A binder at this site on cyclic pyranopterin monophosphate synthase from Syntrophobacter fumaroxidans had to cover exposed hydrophobic side chains on a set of beta strands while accommodating the acidic and basic residues around them. All structures and outcomes described here came from computation, with none measured by experiment.

The target sequence was: MEGAMTEPGKEMTHLDARGRLRMVDVSGKERTAREARAEATVEVSPETLTRISEGTIAKGNVYEAARIAGIMAAKRTWELIPLCHPLQVTGVEIEFSADPARNEIRILSRVKTLDRTGVEMEALVAAAHAGLTIYDMCKAVDRGIVIRDIRLLYKSGGKSGTFERA

The starting nanobody was: EVQLVESGGGVVQPGRSLRLSCAASGFTFSFYNMHWVRQAPGKGLEWIGNIGPLGNTNYNPSLKSLVTISRDDSTNTLYLQMNSLRAEDTAIYYCARSDSWGSKSVDEFDSWGKGTLVTVSS

Co-folded model of the target and the binder:
């Protein structure tokens, strides 16, 4: 429910006075610089990881497809997450790192905006959707792929201040 | 205050190897794209390469076979390994930070160390 300390917004703000769902009114908030970073982990078979590194996945360059998909998803997050506001995303960066010892791919996303609400969901969606694209690119050879640990690492800006995952 | 402090410079014979370090403080090191840049006497700045938050590296194509960049996020330290050193590798070596993960342009770097001198001489 809540973190180790009280933060703004821990109340249910997506409800009106009659308890029905609503978009939070942000018209009174200032447009400020806001940033968020998120991660996801993709578990793959050793064979799949080798094929990705050798460029032998039939559908093409796995990381570049996932990067483009994650960037597009960040910009369209309001279409996917019902109560999110449309935002002017001003930057999206996505990076990947393979760990052969653990048979994992780590995804790191970063989203920036100048707007009235934060980009935590945009960063999370970017990382998650990049992971889904890795799954899709590799599913013909690896049905056991798991996407896990989709989580926020950092956010700054806005009324709620800075969050940084330890 | 963001601080970057290079070390490991000195006089070294041609053909030998040298590892430079850059100690970082005042920021969350693991979040940033880190760079090595050098400046030979009388020359402009030459970008050597970078290492991003996940450890991915890019190198100046002319130096790619001679250098390796690494980072240790647990000690907030950036490294440059240089092999088969030549007289033309004599330069002041700087570490630098950039906000953008894709930056390769030195005018986009927001923090710089003071540099460490490497002299390759017999």
């Amino acid at each position: 429910m809540e973190g180790a300390m009280t933060e703004p917004g821990k109340e249910m703000t997506h409800l009106d006075a009659r308890g029905r769902l609503r978009m939070v009114d942000v018209s009174g908030k200032e447009r400020t610089a806001r940033e968020a970073r998120a991660e996801a982990t993709v578990e793959v078979s050793p064979e799949t990881l080798t094929r990705i590194s050798e460029g032998t996945i039939a559908k093409g360059n796995v990381y570049e497809a996932a990067r483009i998909a994650g960037i597009m998803a960040a910009k369209r997050t309001w279409e996917l997450i019902p109560l999110c506001h449309p935002l002017q995303v001003t930057g999206v960066e996505i990076e990947f790192s393979a760990d052969p010892a653990r048979n994992e791919i780590r995804i790191l996303s970063r989203v920036k905006t100048l707007d009235r609400t934060g980009v935590e969901m945009e960063a999370l969606v970017a990382a998650a959707h990049a992971g889904l694209t890795i799954y899709d690119m590799c599913k013909a050879v690896d049905r056991g792929i798991v996407i896990r640990d989709i989580r926020l690492l950092y956010k700054s800006g806005g009324k709620s201040g800075t969050f940084e995952r330890a | 205050e963001v601080q970057l402090v290079e070390s490991g410079g000195g006089v070294v014979q041609p053909g030998r190897s040298l590892r430079l370090s850059c100690a970082a403080s005042g920021f969350t090191f693991s979040f940033y794209n880190m760079h090595w840049v050098r400046q030979a006497p009388g020359k402009g700045l030459e970008w050597i390469g970078n290492i991003g938050p996940l450890g991915n590296t890019n190198y100046n194509p002319s130096l790619k076979s001679l250098v390796t960049i690494s980072r240790d996020d647990s000690t907030n330290t950036l490294y440059l390994q240089m092999n088969s050193l030549r007289a033309e590798d004599t330069a002041i070596y700087y570490c630098a930070r950039s906000d953008s993960w894709g930056s390769k342009s030195v005018d986009e770097f927001d923090s710089w160390g003071k540099g460490t001198l490497v002299t390759v001489s017999s």

Numbering ran sequentially along each chain, without an antibody scheme. Each mutant was made from the best design so far, the incumbent, and compared with it.

The first mutant changed the nanobody's phenylalanine 31 to methionine in CDR1 and proline 53 to isoleucine in CDR2. Phe31 had rested against target Arg37, Tyr154 and Glu164, and Pro53 against target Leu108. Predicted affinity decreased sharply, and no reliable pose emerged. Losing either the aromatic ring or the proline's rigidity could have been responsible.

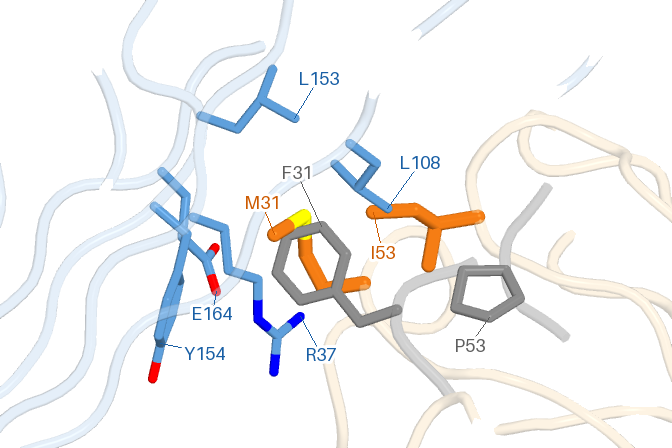
Phenylalanine 31 to methionine and proline 53 to isoleucine, with old side chains gray, new ones orange, and target residues including Arg37, Leu108 and Tyr154 blue. Throughout, dashed lines are the polar contacts of just the one model drawn; the discussion ignores those that don't recur across predictions.

Next came leucine 54 to tyrosine in CDR2 and tryptophan 101 to valine in CDR3. Leu54 had covered target Glu95 through Ser97, Arg106 and Leu108, while Trp101 had spanned target Glu93 through Glu95 and Leu108 through Arg110. A large decrease in predicted affinity followed. The binder's placement became uncertain, perhaps because both hydrophobic anchors changed size at once.

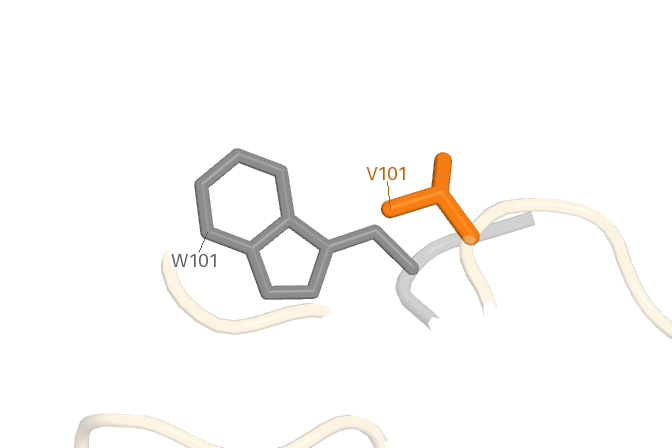
Tryptophan 101 to valine, with the old binder superimposed on the new pose.

Leucine 54 to tyrosine was then paired with aspartate 99 to tyrosine, replacing a CDR3 residue that had formed salt bridges with target Arg110 and Lys112. Predicted affinity decreased steeply, with no dependable pose. Tyrosine could not replace that charge pairing, although crowding at position 54 was also plausible.

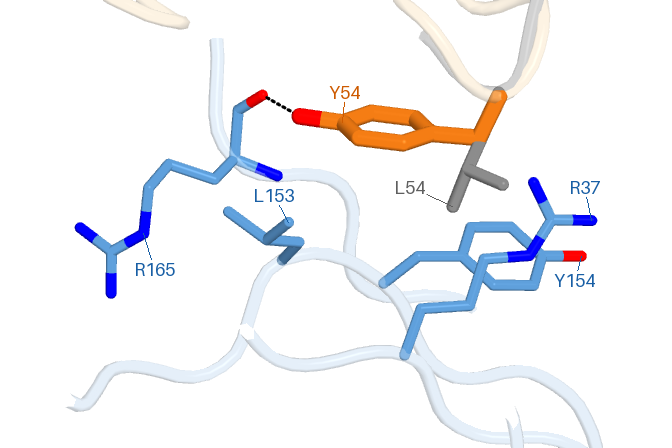
Leucine 54 to tyrosine, with the old binder overlaid, near target Arg37, Leu153, Tyr154 and Arg165.

Another mutant combined leucine 54 to tyrosine with serine 100 to lysine. Ser100 had hydrogen-bonded to target Glu93. Predicted affinity decreased greatly, and the pose was unresolved. Tyr54 was common to these last three mutants, making it a suspect, but it was never tested alone.

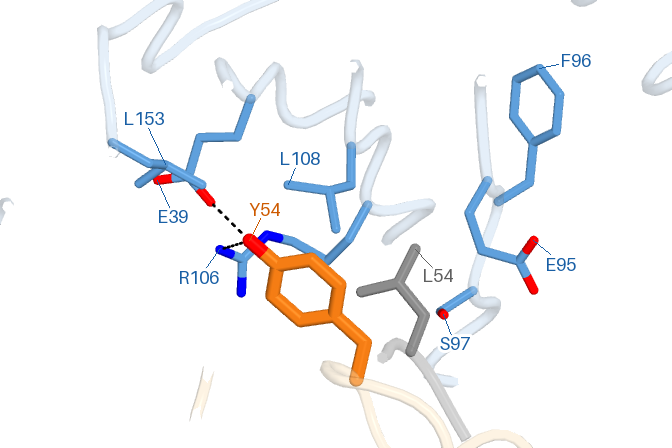
Leucine 54 to tyrosine among target residues including Glu95, Phe96, Arg106 and Leu108.

Phenylalanine 31 to isoleucine and tryptophan 101 to leucine replaced the rings lying on target Tyr154 and Leu108, respectively. Predicted affinity decreased. Both new residues kept their backbone hydrogen bonds and some packing, but binder Asp99 lost target Lys112 and binder Ser100 lost target Glu93. Aliphatic side chains apparently sustained the pose with a poorer polar fit.

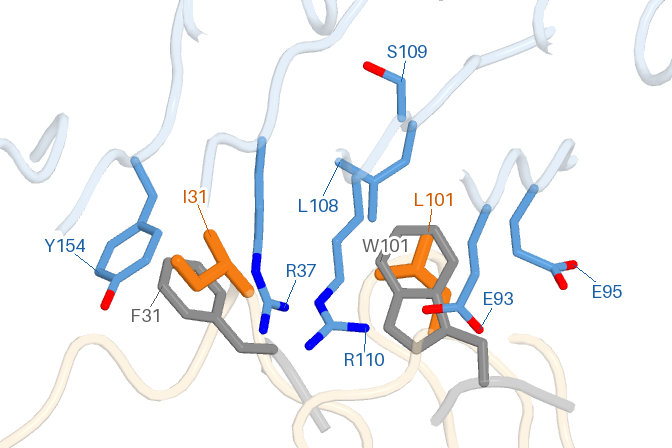
Phenylalanine 31 to isoleucine and tryptophan 101 to leucine, with target Arg37, Glu93, Leu108 and Tyr154.

Within CDR1, threonine 28 to asparagine accompanied phenylalanine 31 to lysine. Both original residues had touched target Glu164, the threonine with a hydrogen bond. The result was a large decrease in predicted affinity and no trustworthy pose. Lysine may have been poorly suited to a position beside positively charged target Arg37.

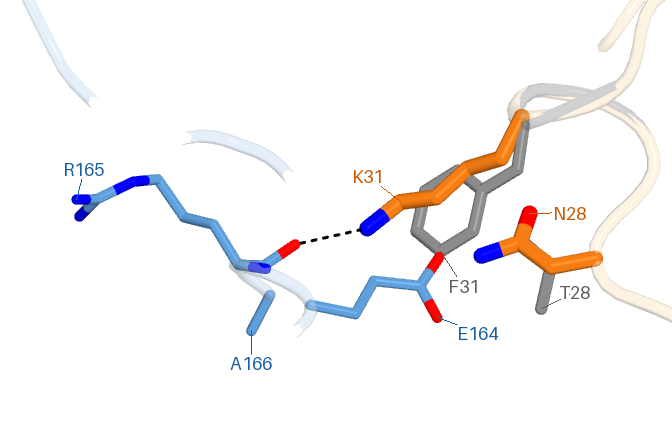
Threonine 28 to asparagine and phenylalanine 31 to lysine, with the old binder overlaid, near target Glu164, Arg165 and Ala166.

Glycine 52 to arginine in CDR2 and valine 106 to isoleucine in CDR3 altered residues with no steady hold on the target. Predicted affinity was essentially unchanged, so the incumbent stayed. Arg52 formed a salt bridge with target Glu95, while binder Ile106 remained unengaged. Packing lost by binder Phe31, Pro53 and Trp101 may have offset the new bridge.

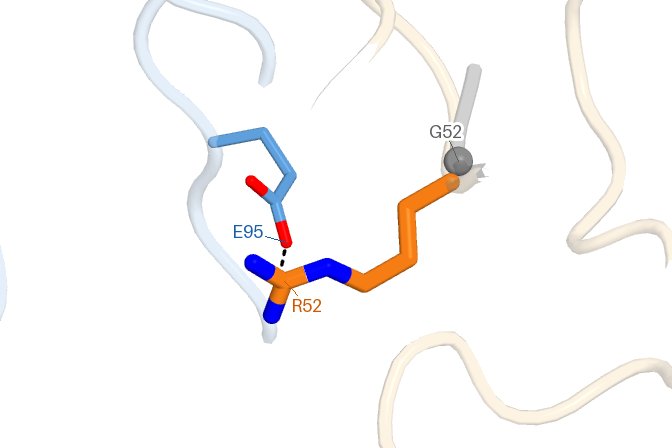
Glycine 52 to arginine beside target Glu95.

The next mutant carried phenylalanine 31 to aspartate and asparagine 56 to lysine. Phe31 had leaned on target Tyr154, and binder Asn56 in CDR2 had hydrogen-bonded to the backbone of target Phe96. Predicted affinity decreased sharply, leaving no credible pose. Exchanging a ring for a carboxylate near target Glu164 was one likely cost, and disturbing the hydrogen bond was another.

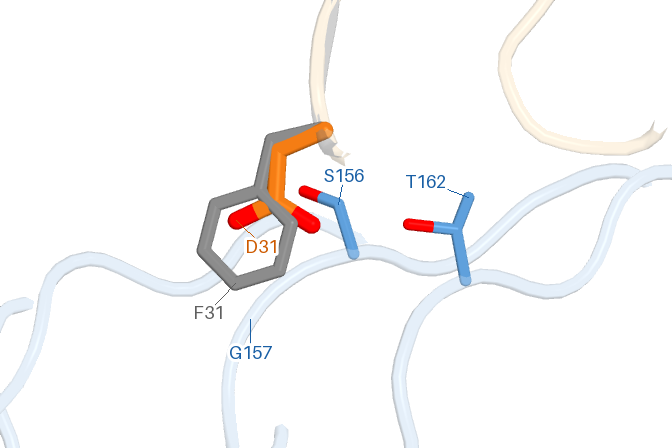
Phenylalanine 31 to aspartate, with the old binder overlaid, near target Ser156, Gly157 and Thr162.

Phenylalanine 31 to tyrosine and tryptophan 101 to histidine changed the rings facing target Tyr154 and Leu108 to other aromatics. Predicted affinity showed a large decrease, and the complex could not be modelled reliably. Both replacements were more polar, suggesting that aromatic character alone was insufficient.

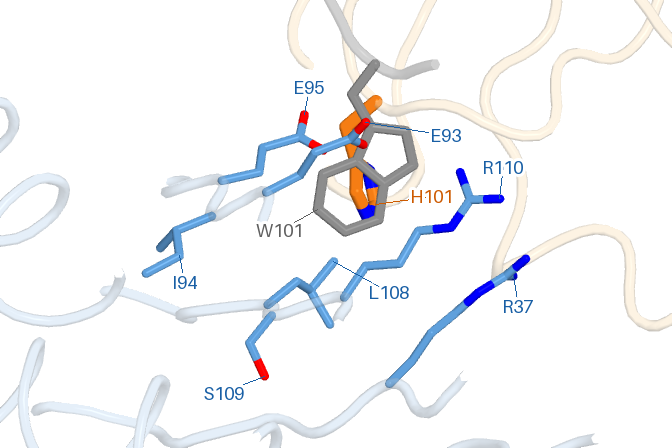
Tryptophan 101 to histidine with target residues including Glu93, Glu95, Leu108 and Arg110.

Threonine 28 to asparagine and asparagine 56 to glycine altered hydrogen-bond partners of target Glu164 and Phe96. This mutant decreased predicted affinity. Asn28 kept its bond, but Gly56 made no steady contact, and binder Phe31 lost its backbone bond to target Arg37 while gaining contact with target Leu153. The missing hydrogen bonds probably contributed.

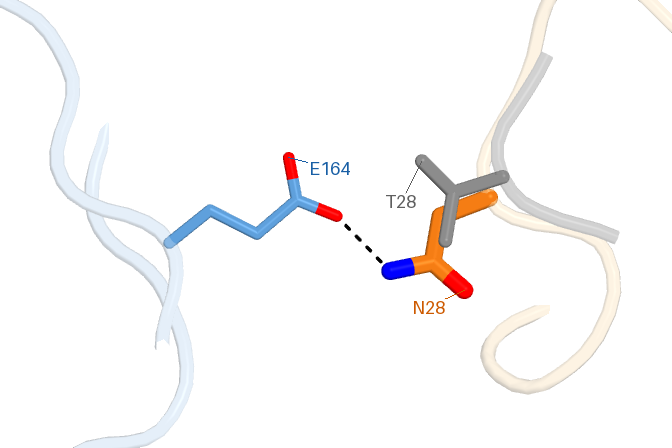
Threonine 28 to asparagine beside target Glu164.

Serine 30 to arginine in CDR1 was combined with glycine 52 to glutamate. Neither original residue had made a lasting target contact. Predicted affinity increased, and this mutant became the incumbent. Arg30 formed a salt bridge with target Glu164 and a hydrogen bond to the backbone of target Arg165. Binder Glu52 lay against target Glu95 despite their like charges, and binder Leu54 gained a backbone bond to that same residue. The arginine offered the simpler explanation, though it was not isolated.

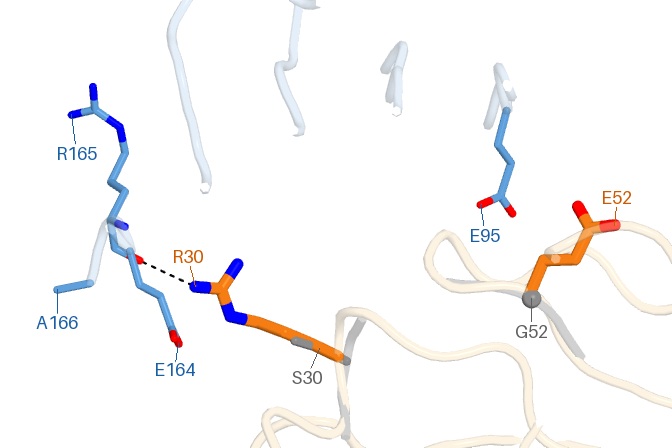
Serine 30 to arginine and glycine 52 to glutamate, with target Glu95, Glu164 and Arg165.

On that background came phenylalanine 31 to glutamate and glycine 102 to arginine. Phe31 had still contacted target Arg37, Tyr154 and Glu164, whereas Gly102 in CDR3 had only grazed target Glu93. Predicted affinity decreased greatly, with no reliable pose. This matched the other mutants with a charge at position 31, although Arg102 could also have disturbed its loop.

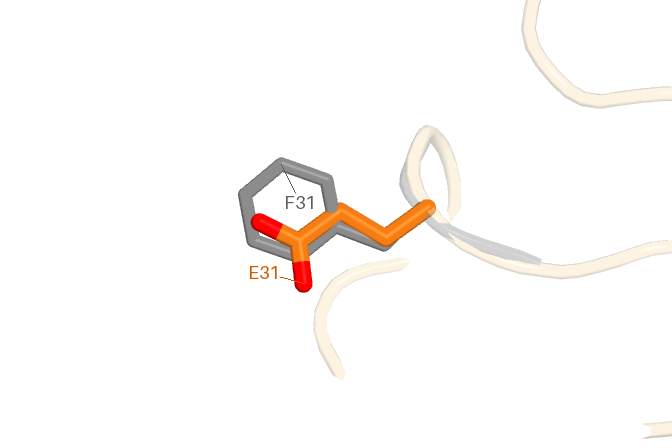
Phenylalanine 31 to glutamate, with the old binder superimposed on the new pose.

Glutamate 52 to glycine reverted the residue beside target Glu95, while glycine 102 to serine altered the one skimming target Glu93. Predicted affinity held about level, and the incumbent remained. Ser102 made only glancing contact, and binder Leu54 and Asn56 lost hydrogen bonds to target Glu95. This pointed toward Arg30 as the source of the earlier gain, unless Ser102 had masked a loss.

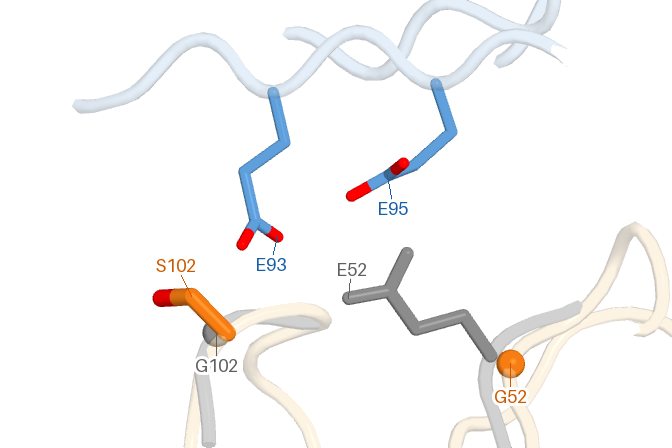
Glutamate 52 to glycine and glycine 102 to serine, with target Glu93 and Glu95.

Glutamate 52 to asparagine and tryptophan 101 to phenylalanine changed residues that had both touched target Glu95. A decrease in predicted affinity resulted. Asn52 scarcely reached that glutamate, which also lost its hydrogen bonds with binder Leu54 and Asn56. The smaller Phe101 no longer touched target Ile94, so the grip on this strand seemed to have loosened.

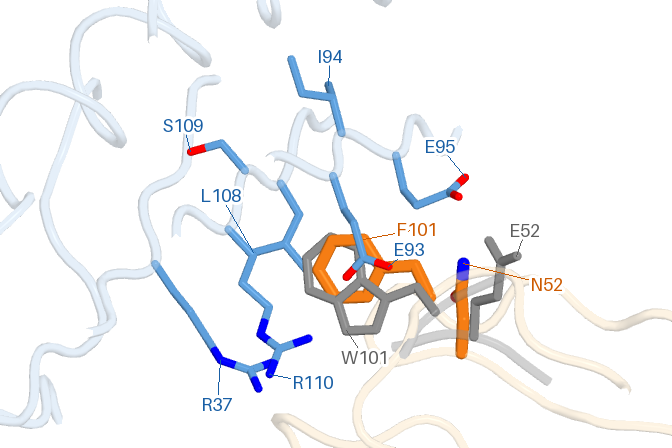
Glutamate 52 to asparagine and tryptophan 101 to phenylalanine, with target Glu93, Ile94, Glu95 and Leu108.

Tryptophan 101 to phenylalanine was also paired with glycine 102 to serine, both at positions adjoining target Glu93. Predicted affinity increased slightly, and both substitutions entered the incumbent. Here Phe101 preserved the tryptophan's contacts, including target Ile94, while binder Ser102 stayed peripheral. The smaller ring therefore appeared acceptable, with its outcome depending on the residues at positions 52 or 102.

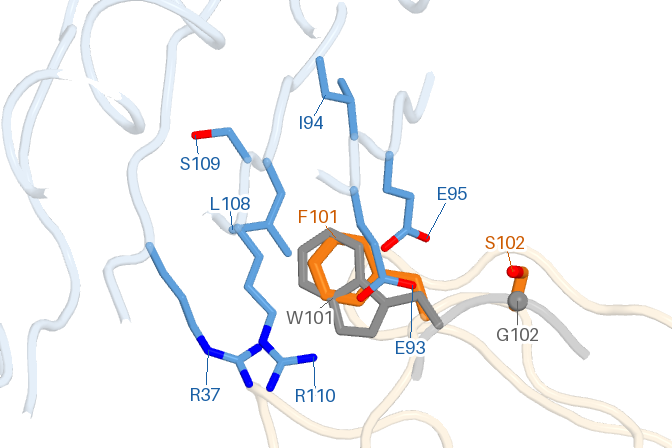
Tryptophan 101 to phenylalanine and glycine 102 to serine, with target Glu93, Ile94, Leu108 and Arg110.

Phenylalanine 101 to methionine came with lysine 104 to threonine, also in CDR3. Phe101 had covered target Glu93 through Glu95, Leu108 and Arg110, while binder Lys104 had lacked a steady partner. Predicted affinity increased, making this the incumbent. Met101 kept the backbone bond to target Glu93 and packed against it and target Leu108 and Arg110, but no longer against target Ile94 or Glu95. Binder Thr104 remained unengaged. These contacts did not explain the gain, and neither substitution could be credited alone.

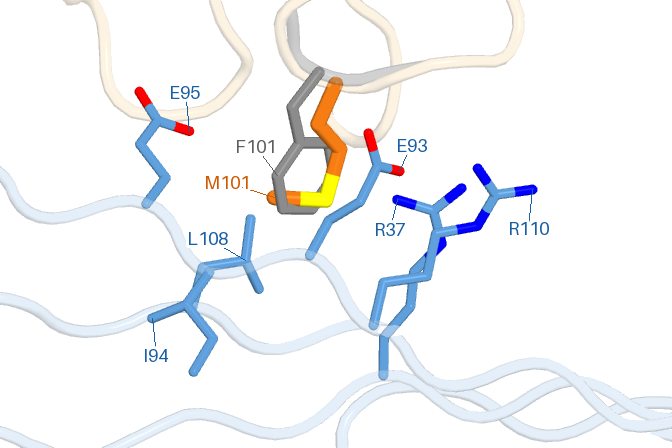
Phenylalanine 101 to methionine with target residues including Glu93, Leu108 and Arg110.

This mutant was the best overall, carrying Arg30, Glu52, Met101, Ser102 and Thr104. Its predicted affinity was far above that of the starting nanobody, and its interface was modelled with moderate confidence.

Its sequence was: EVQLVESGGGVVQPGRSLRLSCAASGFTFRFYNMHWVRQAPGKGLEWIGNIEPLGNTNYNPSLKSLVTISRDDSTNTLYLQMNSLRAEDTAIYYCARSDSMSSTSVDEFDSWGKGTLVTVSS

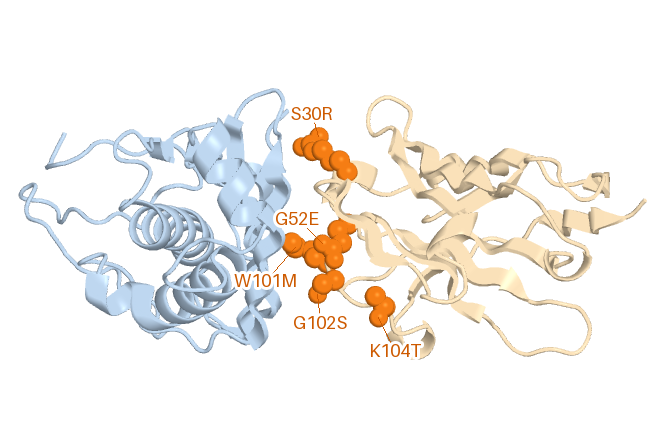
The final complex, with the target pale blue, the binder pale orange and the substituted side chains as orange spheres.

The predictions favored three hydrophobic binder anchors: phenylalanine at 31 against target Arg37 and Tyr154, leucine at 54 across target Glu95 through Ser97, and methionine or a largely nonpolar aromatic at 101 over target Leu108 and Arg110. Each also made backbone hydrogen bonds. Around them, the preferred polar partners were binder Thr28 and Arg30 for target Glu164, binder Asn56 for target Glu95 and Phe96, binder Asp99 for target Arg110 and Lys112, and binder Ser100 for target Glu93. Binder position 52 tolerated glycine or either charge.

Because substitutions came in pairs, the warnings remained provisional. The predictions disfavored binders with a charge at 31, tyrosine at 54, or valine or histidine at 101, as well as those that gave up Pro53 or the established polar contacts.